# Reading a nanobody interface, one variant at a time

The target is a Tr-type G domain-containing protein from Bacteria, and the sequence shown may be one domain of it.

Target sequence: MGSPLSGTRIAVIGHRSANLEGVAAAIPDAFATSIAFDENLSYEFAEFAAVVLAISAHEGAPNTLIKAWEEIAEFQVPRMILVTKIDEPEADFDEAVLIARRMFGEGVTPYLVLHDDEGKPCALIDLENLTIRDYSSGTLVIKPSDEDHRALVQEFSEEYLEAIADLDDSRFATGLFVPIIPFSHTLHLGEVELSTYLNEILER

Starting binder, a nanobody (both chains are numbered sequentially): QVQLQESGGGLVQAGGSLRLSCAASGNIFSRSIVGWYRQAPGKEREFVAGILQSRTGYADSVKGRFTISRDNAKNTVYLQMNSLKPEDTAVYYCAAFNDIDDEYYWGQGTQVTVSS

Modelled complex:
């Protein structure tokens, strides 16, 4: 019989250079995950519980991904964009966010990427809660921020909060909130954020 | 250890311009979040401007008048201050956030005085 897995099926789509396998490896075992490269987009995406589009920090997306995304968005499928390979030299997450928004016509980022003294991504600033999500030890540690930190990022946080203020429901599982988040399989950065969004689907 | 040093402060007439510089030991500014803060006598320190990679942000009181920028080759962040007002008089501090220790590296400060 056809699978009753609409609540547990996740599609990971993207170009082969965007490390779709690394993204799929980070998806919780509770989900049945399918990988679809841009040249083989034959799925009925309205049947998936969520779609994760992976783009690399260095490369654009093929037109076939843009068309697929438009279809997914029309059905209001819970959907997100992962910017992969942020650990590579010259990667610029903020620039990749701007490019992704231009190409796909939507999305907001809840995070800024912090780098250590050697220029390596090591933590995220959570723009909604103004906490620091520290990956530098190899295990995520969430730290509060002080008043000087909040002042430093306040304008970025205000821009984010304004971007989501008009949403009736800003939960990922509704399909109205479309996060764009940083991801590195090598650093395991972004893996907890990804799983947290996807787990909202299990809680609905 | 990252050490920060501000320079470029001084006395200027209202309507004038100054450019502040913040030089860092090491190559921290290319990918770090860096900010300018200021503190007038008897007041709390307040945010002025910040930069992270390609993103910049400003306090409302300075928007349109101040510009933050970075020269990665010199490991230096600048604050170009135009159309200065007496209310801009303060000690200006450069700060870089240390994401590992959850602490800021602060410079010693540079005085800016805007006369009427």
């Amino acid at each position: 019989m056809g699978s009753p897995l609409s609540g547990t099926r996740i599609a990971v789509i993207g170009h082969r250079s965007a490390n779709l396998e690394g993204v799929a490896a980070a998806i919780p075992d509770a989900f049945a995950t399918s990988i679809a490269f841009d040249e083989n987009l034959s799925y009925e995406f309205a049947e998936f519980a969520a779609v994760v589009l992976a783009i690399s920090a260095h490369e654009g997306a093929p037109n076939t991904l843009i068309k697929a995304w438009e279809e997914i968005a029309e059905f209001q499928v819970p959907r997100m964009i992962l910017v992969t390979k942020i650990d590579e030299p010259e990667a610029d997450f903020d620039e990749a966010v701007l490019i992704a928004r231009r190409m796909f016509g939507e999305g907001v980022t809840p995070y800024l990427v912090l780098h250590d003294d050697e220029g390596k991504p090591c933590a995220l600033i959570d723009l909604e809660n103004l906490t620091i999500r520290d990956y530098s030890s190899g295990t995520l540690v969430i730290k509060p921020s002080d008043e000087d930190h909040r002042a430093l990022v306040q304008e970025f946080s205000e821009e984010y909060l304004e971007a989501i203020a008009d949403l009736d429901d800003s939960r990922f599982a509704t399909g109205l909130f479309v996060p764009i988040i940083p991801f590195s399989h090598t650093l395991h950065l972004g893996e907890v954020e990804l799983s947290t969004y996807l787990n909202e689907i299990l809680e609905r | 250890q990252v050490q920060l040093q501000e320079s470029g402060g001084g006395l200027v007439q209202a309507g004038g311009s100054l450019r502040l510089s913040c030089a860092a030991s090491g190559n921290i500014f290319s990918r770090s979040i860096v900010g300018w803060y200021r503190q007038a006598p008897g007041k709390e320190r307040e945010f002025v401007a910040g930069i992270l990679q390609s993103r910049t942000g400003y306090a409302d009181s300075v928007k349109g008048r101040f510009t933050i920028s970075r020269d990665n080759a010199k490991n230096t962040v600048y604050l170009q201050m135009n159309s200065l007002k007496p209310e801009d008089t303060a000690v200006y501090y450069c700060a870089a956030f240390n994401d590992i220790d959850d602490e800021y590296y602060w410079g010693q400060g540079t005085q800016v005085t805007v006369s009427s």

Every structure and binding effect described here is computed, not measured in a laboratory.

## The loop tips: Arg31, Arg55 and CDR3

Problem: The first variant carries R31Y + R55W + D99Y. In the parent, CDR1 Arg31 hydrogen-bonds the target's His115 and the backbone of its Ala91. CDR2 Arg55 forms salt bridges with the target's Asp94 and Glu159, and CDR3 Asp99 lies against its Leu114 and Cys122. Would this variant be predicted to engage the target better than the parent?

Solution: No, the parent is predicted to bind better, and it stays. The variant's modelled pose is too uncertain to read new contacts from. One likely factor is the loss of Arg55's positive charge beside two acids, though three edits arrive together.

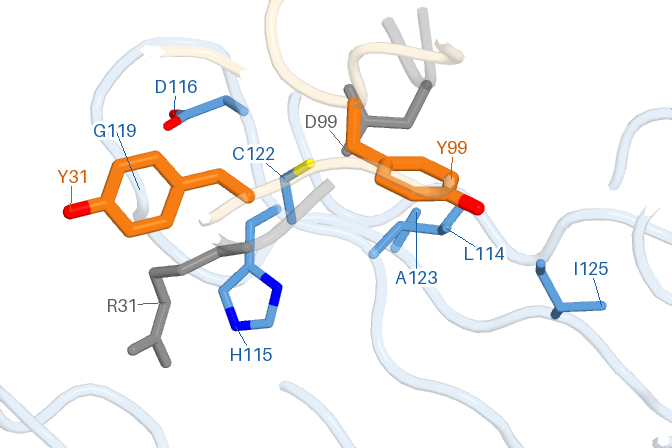
Close-up of R31Y and D99Y, with the variant laid onto the earlier design's pose: old side chains gray, new ones orange, and target residues, including Leu114, His115 and Cys122, blue. Only one of the repeated predictions is pictured each time, with dashes for its possible hydrogen bonds; the discussion ignores those that don't recur across predictions.

Problem: Now R31T + I100M. Arg31 has the contacts just described, and the backbone of CDR3 Ile100 hydrogen-bonds the target's Lys143. Does this pair reduce the binder's predicted affinity?

Solution: No, predicted affinity stays about the same, so the parent is kept. Thr31 rests on the target's Asp116 and Asp117, Met100 lies against its Cys122, and binder Tyr104 gains a hydrogen bond to its Asp146. These new contacts probably offset those lost with Arg31.

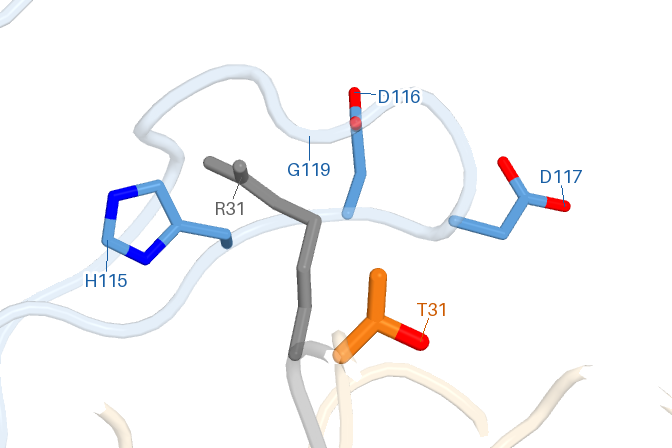
Close-up of R31T beside the target's His115, Asp116, Asp117 and Gly119, with the old binder laid onto the new pose.

Problem: The next variant is R55L + D102Q. Arg55 pairs with the target's Asp94 and Glu159 and also lies against its Leu112 and Phe156. CDR3 Asp102 only grazes the target's Ile132, Lys143 and Pro144. Can you tell whether these edits damage the modelled interface?

Solution: Yes, predicted binding suffers, and the parent stays. No reliable pose shows where the new side chains go. Leucine can still offer a nonpolar surface, but it has no charge to answer the two acids, which is a plausible reason for the loss.

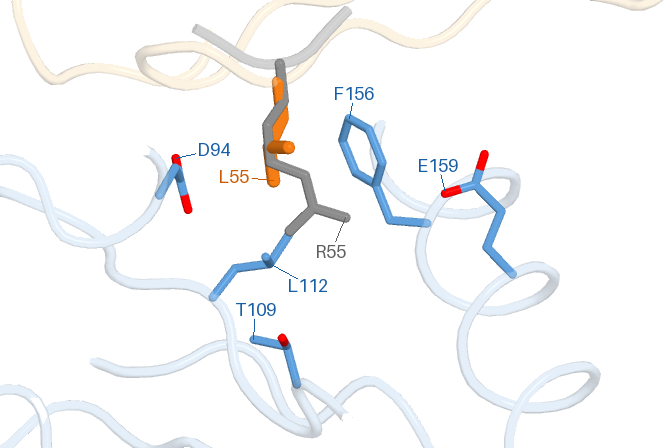
Close-up of R55L near the target's Asp94, Leu112, Phe156 and Glu159.

Problem: G50L + R55V also changes Arg55, this time together with CDR2 Gly50, which sits loosely near the target's Leu152. What do these edits do to the predicted strength of the complex?

Solution: They weaken it, and the parent is retained. The new contacts cannot be read with confidence. Valine, like leucine, cannot form Arg55's salt bridges, which may explain the result, but added bulk at position 50 could contribute too.

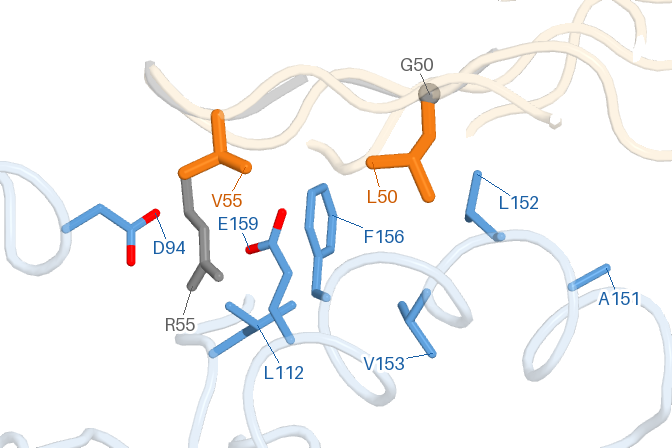
Close-up of R55V and G50L near the target's Asp94, Leu152, Phe156 and Glu159, with the variant laid onto the earlier design's pose.

## The CDR2 floor and the CDR3 core

Problem: L52V + D99F alters CDR2 and the middle of CDR3. Leu52 lies against the target's Leu112, and Asp99 against its Leu114 and Cys122. What happens to predicted affinity when both edits are introduced?

Solution: It rises, and both edits carry forward into a new parent. Val52 keeps Leu112 and adds the target's Phe156. Phe99 reaches its Leu114, Ile125, Ile132, His149 and Val153. A nonpolar ring probably suits these mostly nonpolar neighbours better than a charged side chain, although the two edits are not tested apart.

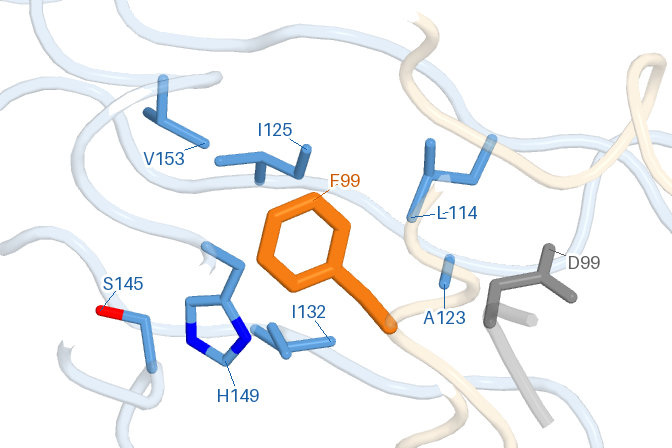
Close-up of D99F among the target's Leu114, Ile125, Ile132, His149 and Val153.

Problem: I51F + A95G + Y104R is tried on the new parent. CDR2 Ile51 lightly touches the target's Phe156, Ala95 has no steady contact with the target, and CDR3 Tyr104 lies against its Asp148 and His149. Would this variant be predicted to engage the target better than the parent?

Solution: No, neither is predicted to bind better, so the parent stays. Arg104 forms salt bridges with the target's Asp146 and Asp148, as its charge allows. Elsewhere, binder Arg31 and Phe47 lose contacts with the target's Asp117 and Glu155, so gains and losses may cancel.

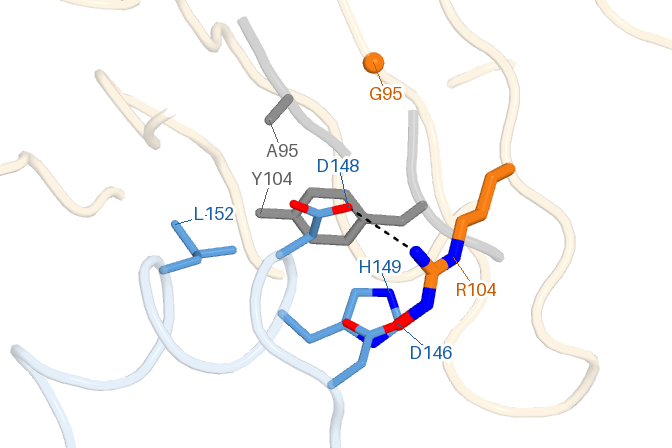
Close-up of Y104R and A95G near the target's Asp146, Asp148, His149 and Leu152.

Problem: I51Y + V52T makes two neighbouring CDR2 side chains more polar. Ile51 brushes the target's Phe156, while Val52 lies against its Leu112 and Phe156. Does this pair reduce the binder's predicted affinity?

Solution: Yes, it does, and the parent is kept. Thr52 retains both of Val52's neighbours and even gains a hydrogen bond to the target's Asp94, while Tyr51 finds no steady partner. The whole pose shifts, and the contacts do not clearly explain the loss.

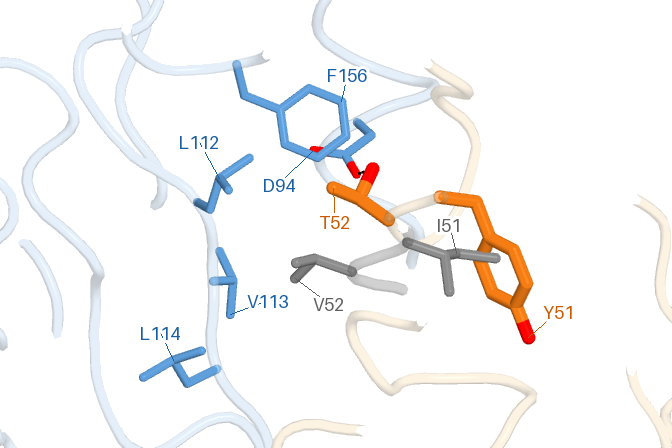
Close-up of V52T and I51Y near the target's Asp94, Leu112, Val113 and Phe156.

## Arg55 and the rim of CDR3

Problem: R55D + I100V + Y104D edits three positions. In the current parent, Arg55 has its salt bridge with the target's Glu159 and lies against Asp94, Leu112 and Phe156. Ile100 touches the target's Cys122 and its backbone hydrogen-bonds Lys143, while Tyr104 rests on Asp148 and His149. Can you tell whether these edits damage the modelled interface?

Solution: Yes, predicted binding suffers, and the parent stays. Asp55 now lies near the target's Glu159, a pairing of like charges that probably costs binding. Asp104 hydrogen-bonds the target's His149 but sits close to its Asp146, and Val100 still touches Cys122.

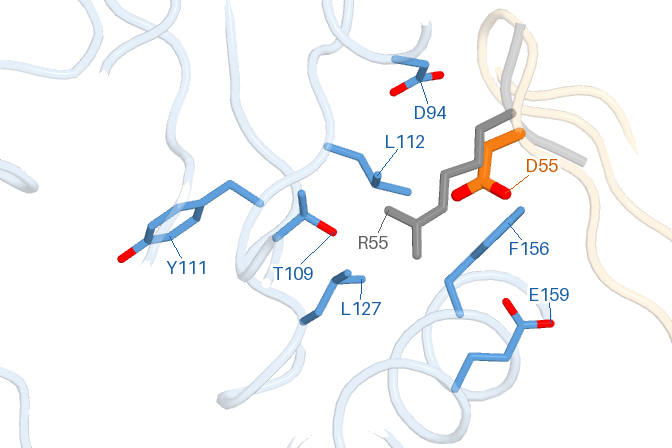
Close-up of R55D near the target's Asp94, Leu112, Phe156 and Glu159.

Problem: R55N + I100V puts a neutral, polar side chain at position 55. The parent's Arg55 and Ile100 have the same contacts as before. What do these edits do to the predicted strength of the complex?

Solution: They weaken it, and the parent is retained. Asn55 hydrogen-bonds the target's Asp94 and stays on its Phe156, but being uncharged it cannot replace the salt bridge with Glu159, a likely part of the cost. Val100 barely reaches the target's Asp116 and Asp117, so its share stays open.

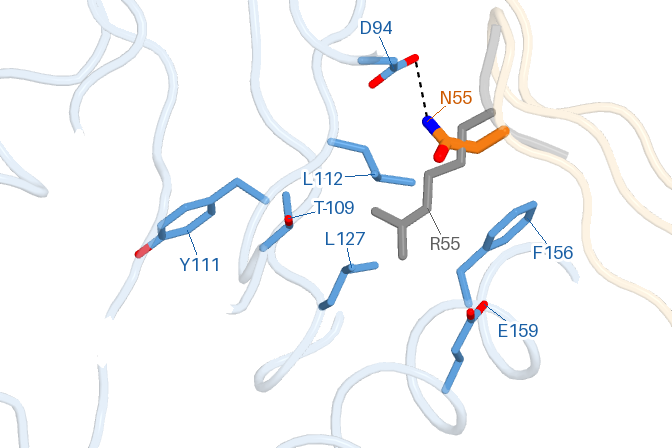
Close-up of R55N near the target's Asp94, Leu112, Phe156 and Glu159.

Problem: G57Y + I100H + Y104W introduces three ring-bearing side chains. CDR2 Gly57 only skims the target's Phe156, while Ile100 and Tyr104 keep the contacts already given. What happens to predicted affinity?

Solution: It falls sharply, and the parent stays. No trustworthy pose emerges, so the new contacts are unknown. A large ring in place of glycine may crowd the interface, but none of the three edits can be singled out.

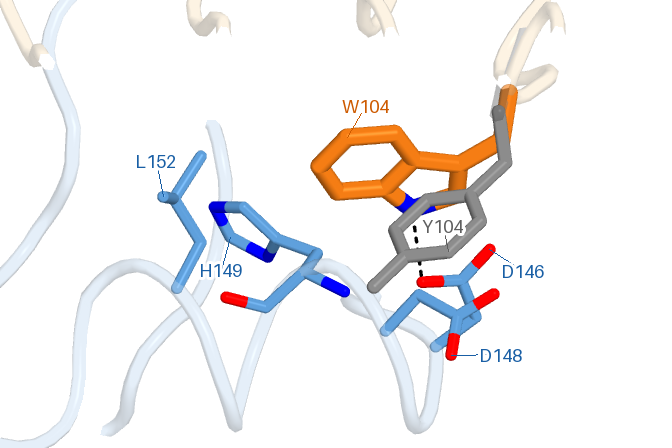
Close-up of Y104W near the target's Asp146, Asp148, His149 and Leu152.

Problem: G35N + S54D pairs a position at the end of CDR1 with one in CDR2. Gly35 lies loosely near the target's Leu152, and Ser54 hydrogen-bonds its Asp92. Would this variant be predicted to engage the target better than the parent?

Solution: No, the parent is predicted to bind far better, and it is kept. The modelled pose is again unreliable. Placing a negative Asp54 where Ser54 meets the target's Asp92 may bring repulsion, yet the larger side chain at position 35 could be just as responsible.

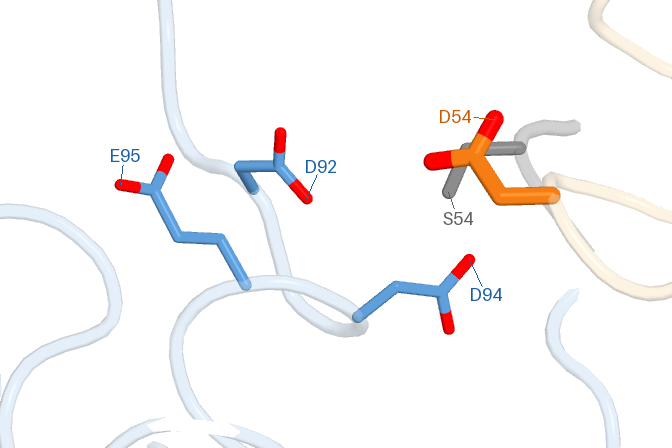
Close-up of S54D near the target's Asp92, Asp94 and Glu95.

Problem: R31S + Y58H returns to the tip of CDR1. Arg31 now forms a salt bridge with the target's Asp117 and also touches its Asp116. CDR2 Tyr58 just meets its Glu155. Does this pair reduce the binder's predicted affinity?

Solution: No, it leaves it about the same, and the parent stays. Ser31 keeps the target's Asp116, and His58 remains lightly against Glu155. The salt bridge from Arg31 is probably worth little overall, since Thr31 was tolerated too.

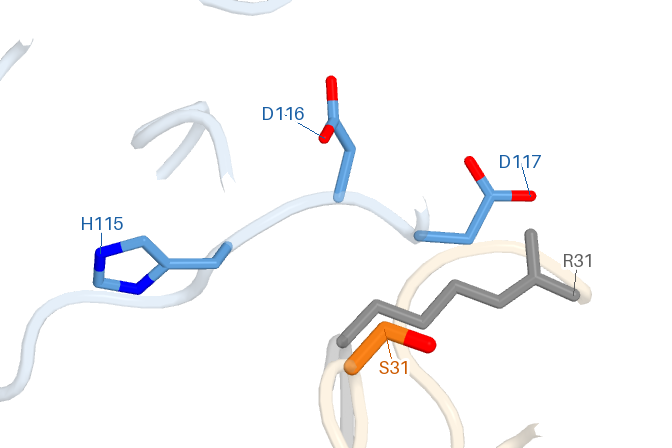
Close-up of R31S near the target's His115, Asp116 and Asp117.

Problem: Q53D + G57F + Y104H changes two CDR2 positions and one in CDR3. Gln53 hydrogen-bonds the target's His115 and lies against it, Gly57 skims Phe156, and Tyr104 rests on Asp148 and His149. Can you tell whether these edits damage the modelled interface?

Solution: Yes, predicted binding suffers badly, and the parent is retained. The contacts cannot be read from so uncertain a pose. As with Tyr57, a bulky ring replacing Gly57 is a possible cause, but it is not isolated here either.

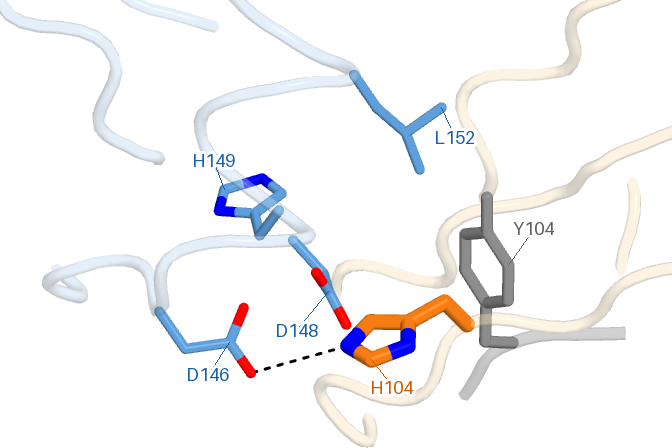
Close-up of Y104H near the target's Asp146, Asp148, His149 and Leu152.

Problem: R55S + I100V tries a small, polar side chain at position 55, where Arg55 still pairs with the target's Glu159. Ile100 still touches Cys122, with its backbone bonded to Lys143. What do these edits do to the predicted strength of the complex?

Solution: They weaken it, and the parent stays. Ser55 hydrogen-bonds the target's Asp94 and touches Phe156, while Val100 moves onto Asp116. Serine is probably too short, and certainly uncharged, for the lost pairing with Glu159.

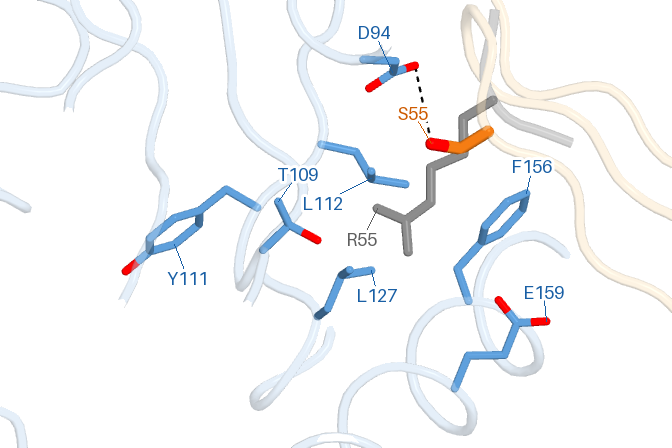
Close-up of R55S near the target's Asp94, Leu112, Phe156 and Glu159.

## The CDR1 base, CDR2 and the end of CDR3

Problem: I33A + V34A + Q53N trims three side chains. CDR1 Ile33 lies on the target's Ile125 and Leu152, Val34 only brushes Leu152, and Gln53 hydrogen-bonds and covers His115. What happens to predicted affinity?

Solution: It rises by a large margin, and all three edits carry forward into a new parent. Ala33 keeps the target's Leu152. Asn53 bonds to His115 and to the backbone of Val113, while binder Tyr37 and Arg45 both engage Asp148. Asn53's compact, polar side chain probably suits its site, but the gain belongs to the three edits jointly.

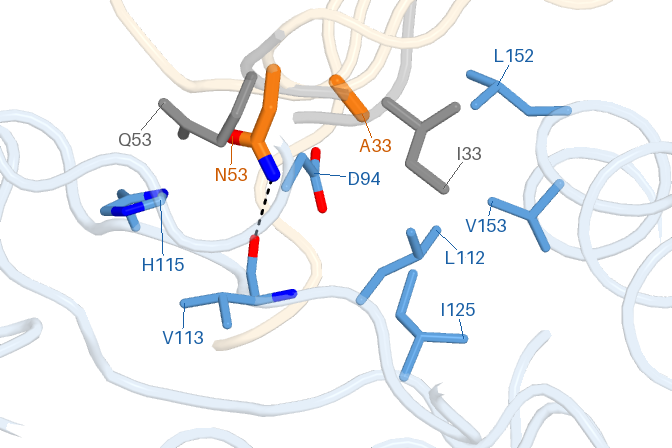
Close-up of Q53N and I33A near the target's Val113, His115, Ile125 and Leu152.

Problem: E103K + Y104S edits the end of CDR3. Glu103 has no steady contact with the target, while Tyr104 now hydrogen-bonds its Asp146 and lies against His149. Would this variant be predicted to engage the target better than the parent?

Solution: No, neither is predicted to bind better, so the parent is kept. Lys103 finds no steady partner, and Ser104 only grazes the target's Asp146 and His149. Tyr104's contacts probably contribute little on balance.

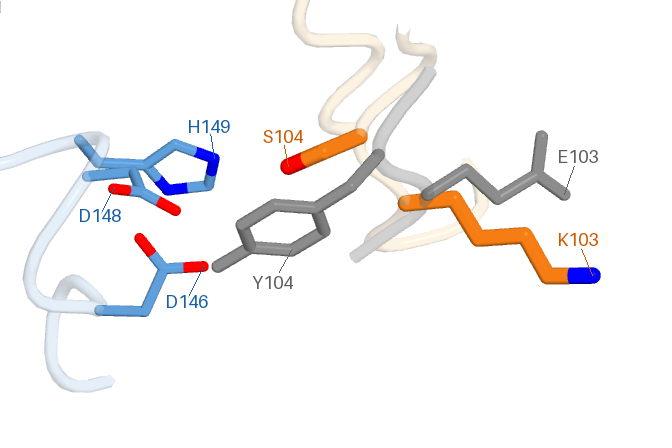
Close-up of Y104S and E103K near the target's Asp146, Asp148 and His149.

Problem: F99M + Y104D changes the middle and the end of CDR3. Phe99 lies among the target's Leu114, Ile125, Ile132 and His149, and Tyr104 has the contacts just given. Does this pair reduce the binder's predicted affinity?

Solution: No, it raises it, and both edits carry forward into a new parent. Met99 stays on the target's Leu114 and His149 and adds Leu152. Asp104 hydrogen-bonds His149, despite lying near the like-charged Asp146. Methionine probably works because it is still nonpolar, though neither edit is tested alone.

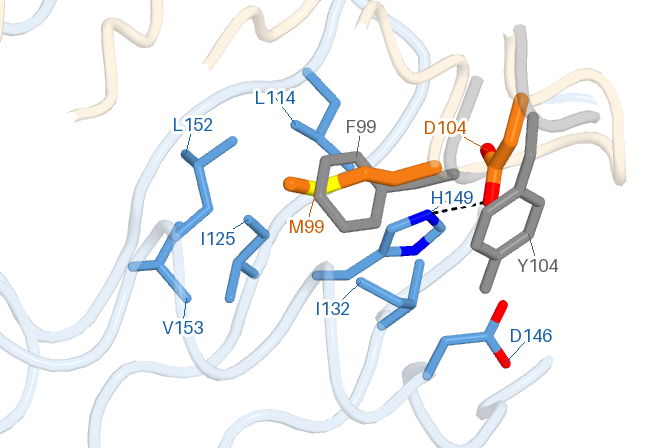
Close-up of F99M and Y104D near the target's Leu114, Asp146, His149 and Leu152.

Problem: S32Y + D104S pairs CDR1 with CDR3. Ser32 has no steady contact with the target, while Asp104 hydrogen-bonds its His149. Can you tell whether these edits damage the modelled interface?

Solution: Yes, predicted binding suffers, and the parent stays. Tyr32 gains a hydrogen bond to the target's Asp117, but Ser104 merely grazes Asp146 and His149, and Asn53 loses its bond to His115. Those two lost hydrogen bonds may outweigh the new one.

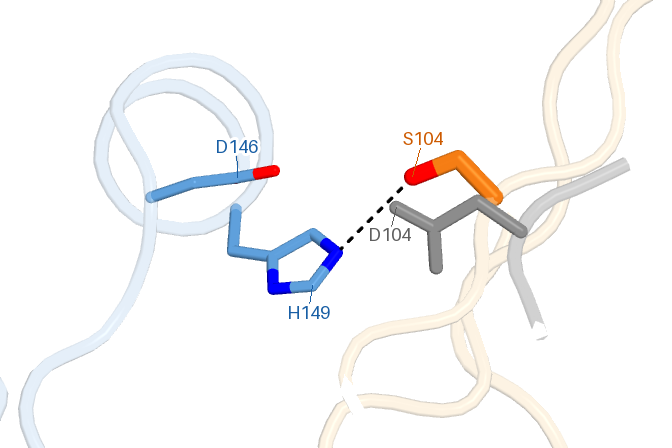
Close-up of D104S near the target's Asp146 and His149.

The overall best is therefore the parent carrying L52V, D99M (by way of phenylalanine), I33A, V34A, Q53N and Y104D, and it is predicted to bind far better than the starting binder.

Final binder sequence: QVQLQESGGGLVQAGGSLRLSCAASGNIFSRSAAGWYRQAPGKEREFVAGIVNSRTGYADSVKGRFTISRDNAKNTVYLQMNSLKPEDTAVYYCAAFNMIDDEDYWGQGTQVTVSS

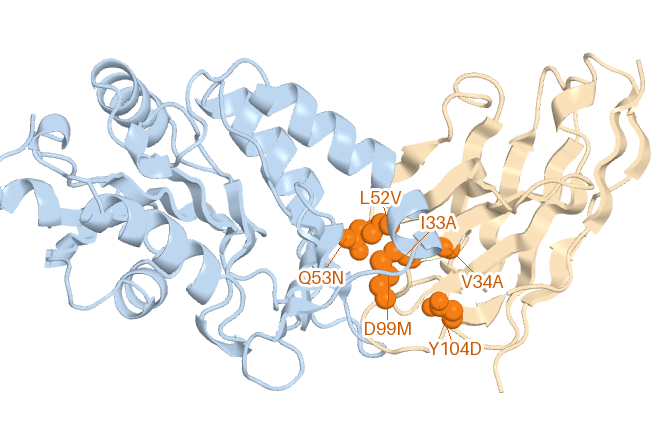
The whole final complex, with the target pale blue, the binder pale orange, and the side chains that differ from the start shown as orange spheres.

## What this target wants from a binder

The predictions favor a positive side chain at binder position 55, facing the target's Asp94 and Glu159. Tryptophan, leucine, valine, aspartate, asparagine and serine all accompany weaker predicted binding there, though always alongside other edits.

At position 99, they favor a nonpolar side chain against the target's Leu114 and His149. Phenylalanine and then methionine appear in improved designs, while tyrosine was tried only in a weaker triple variant. In the best design, Val52 lies on the target's Phe156, Ala33 on its Leu152, and Asn53 bonds to His115 and the backbone of Val113. These small or compact side chains are favored as part of their sets, not proven singly.

Position 104 is more forgiving: arginine or serine in place of tyrosine leaves predicted binding about level, and aspartate belongs to the best design. Position 31 also tolerates threonine or serine. The framework residues Tyr37 and Arg45, at the target's Asp148, and Lys63, at its Glu155, were never edited, so their modelled contacts are reasons to keep them rather than tested lessons.

The predictions advise against giving up Arg55's charge and, more tentatively, against large rings at Gly57, an acid at position 53 or 54, and added bulk at Gly35 or Gly50.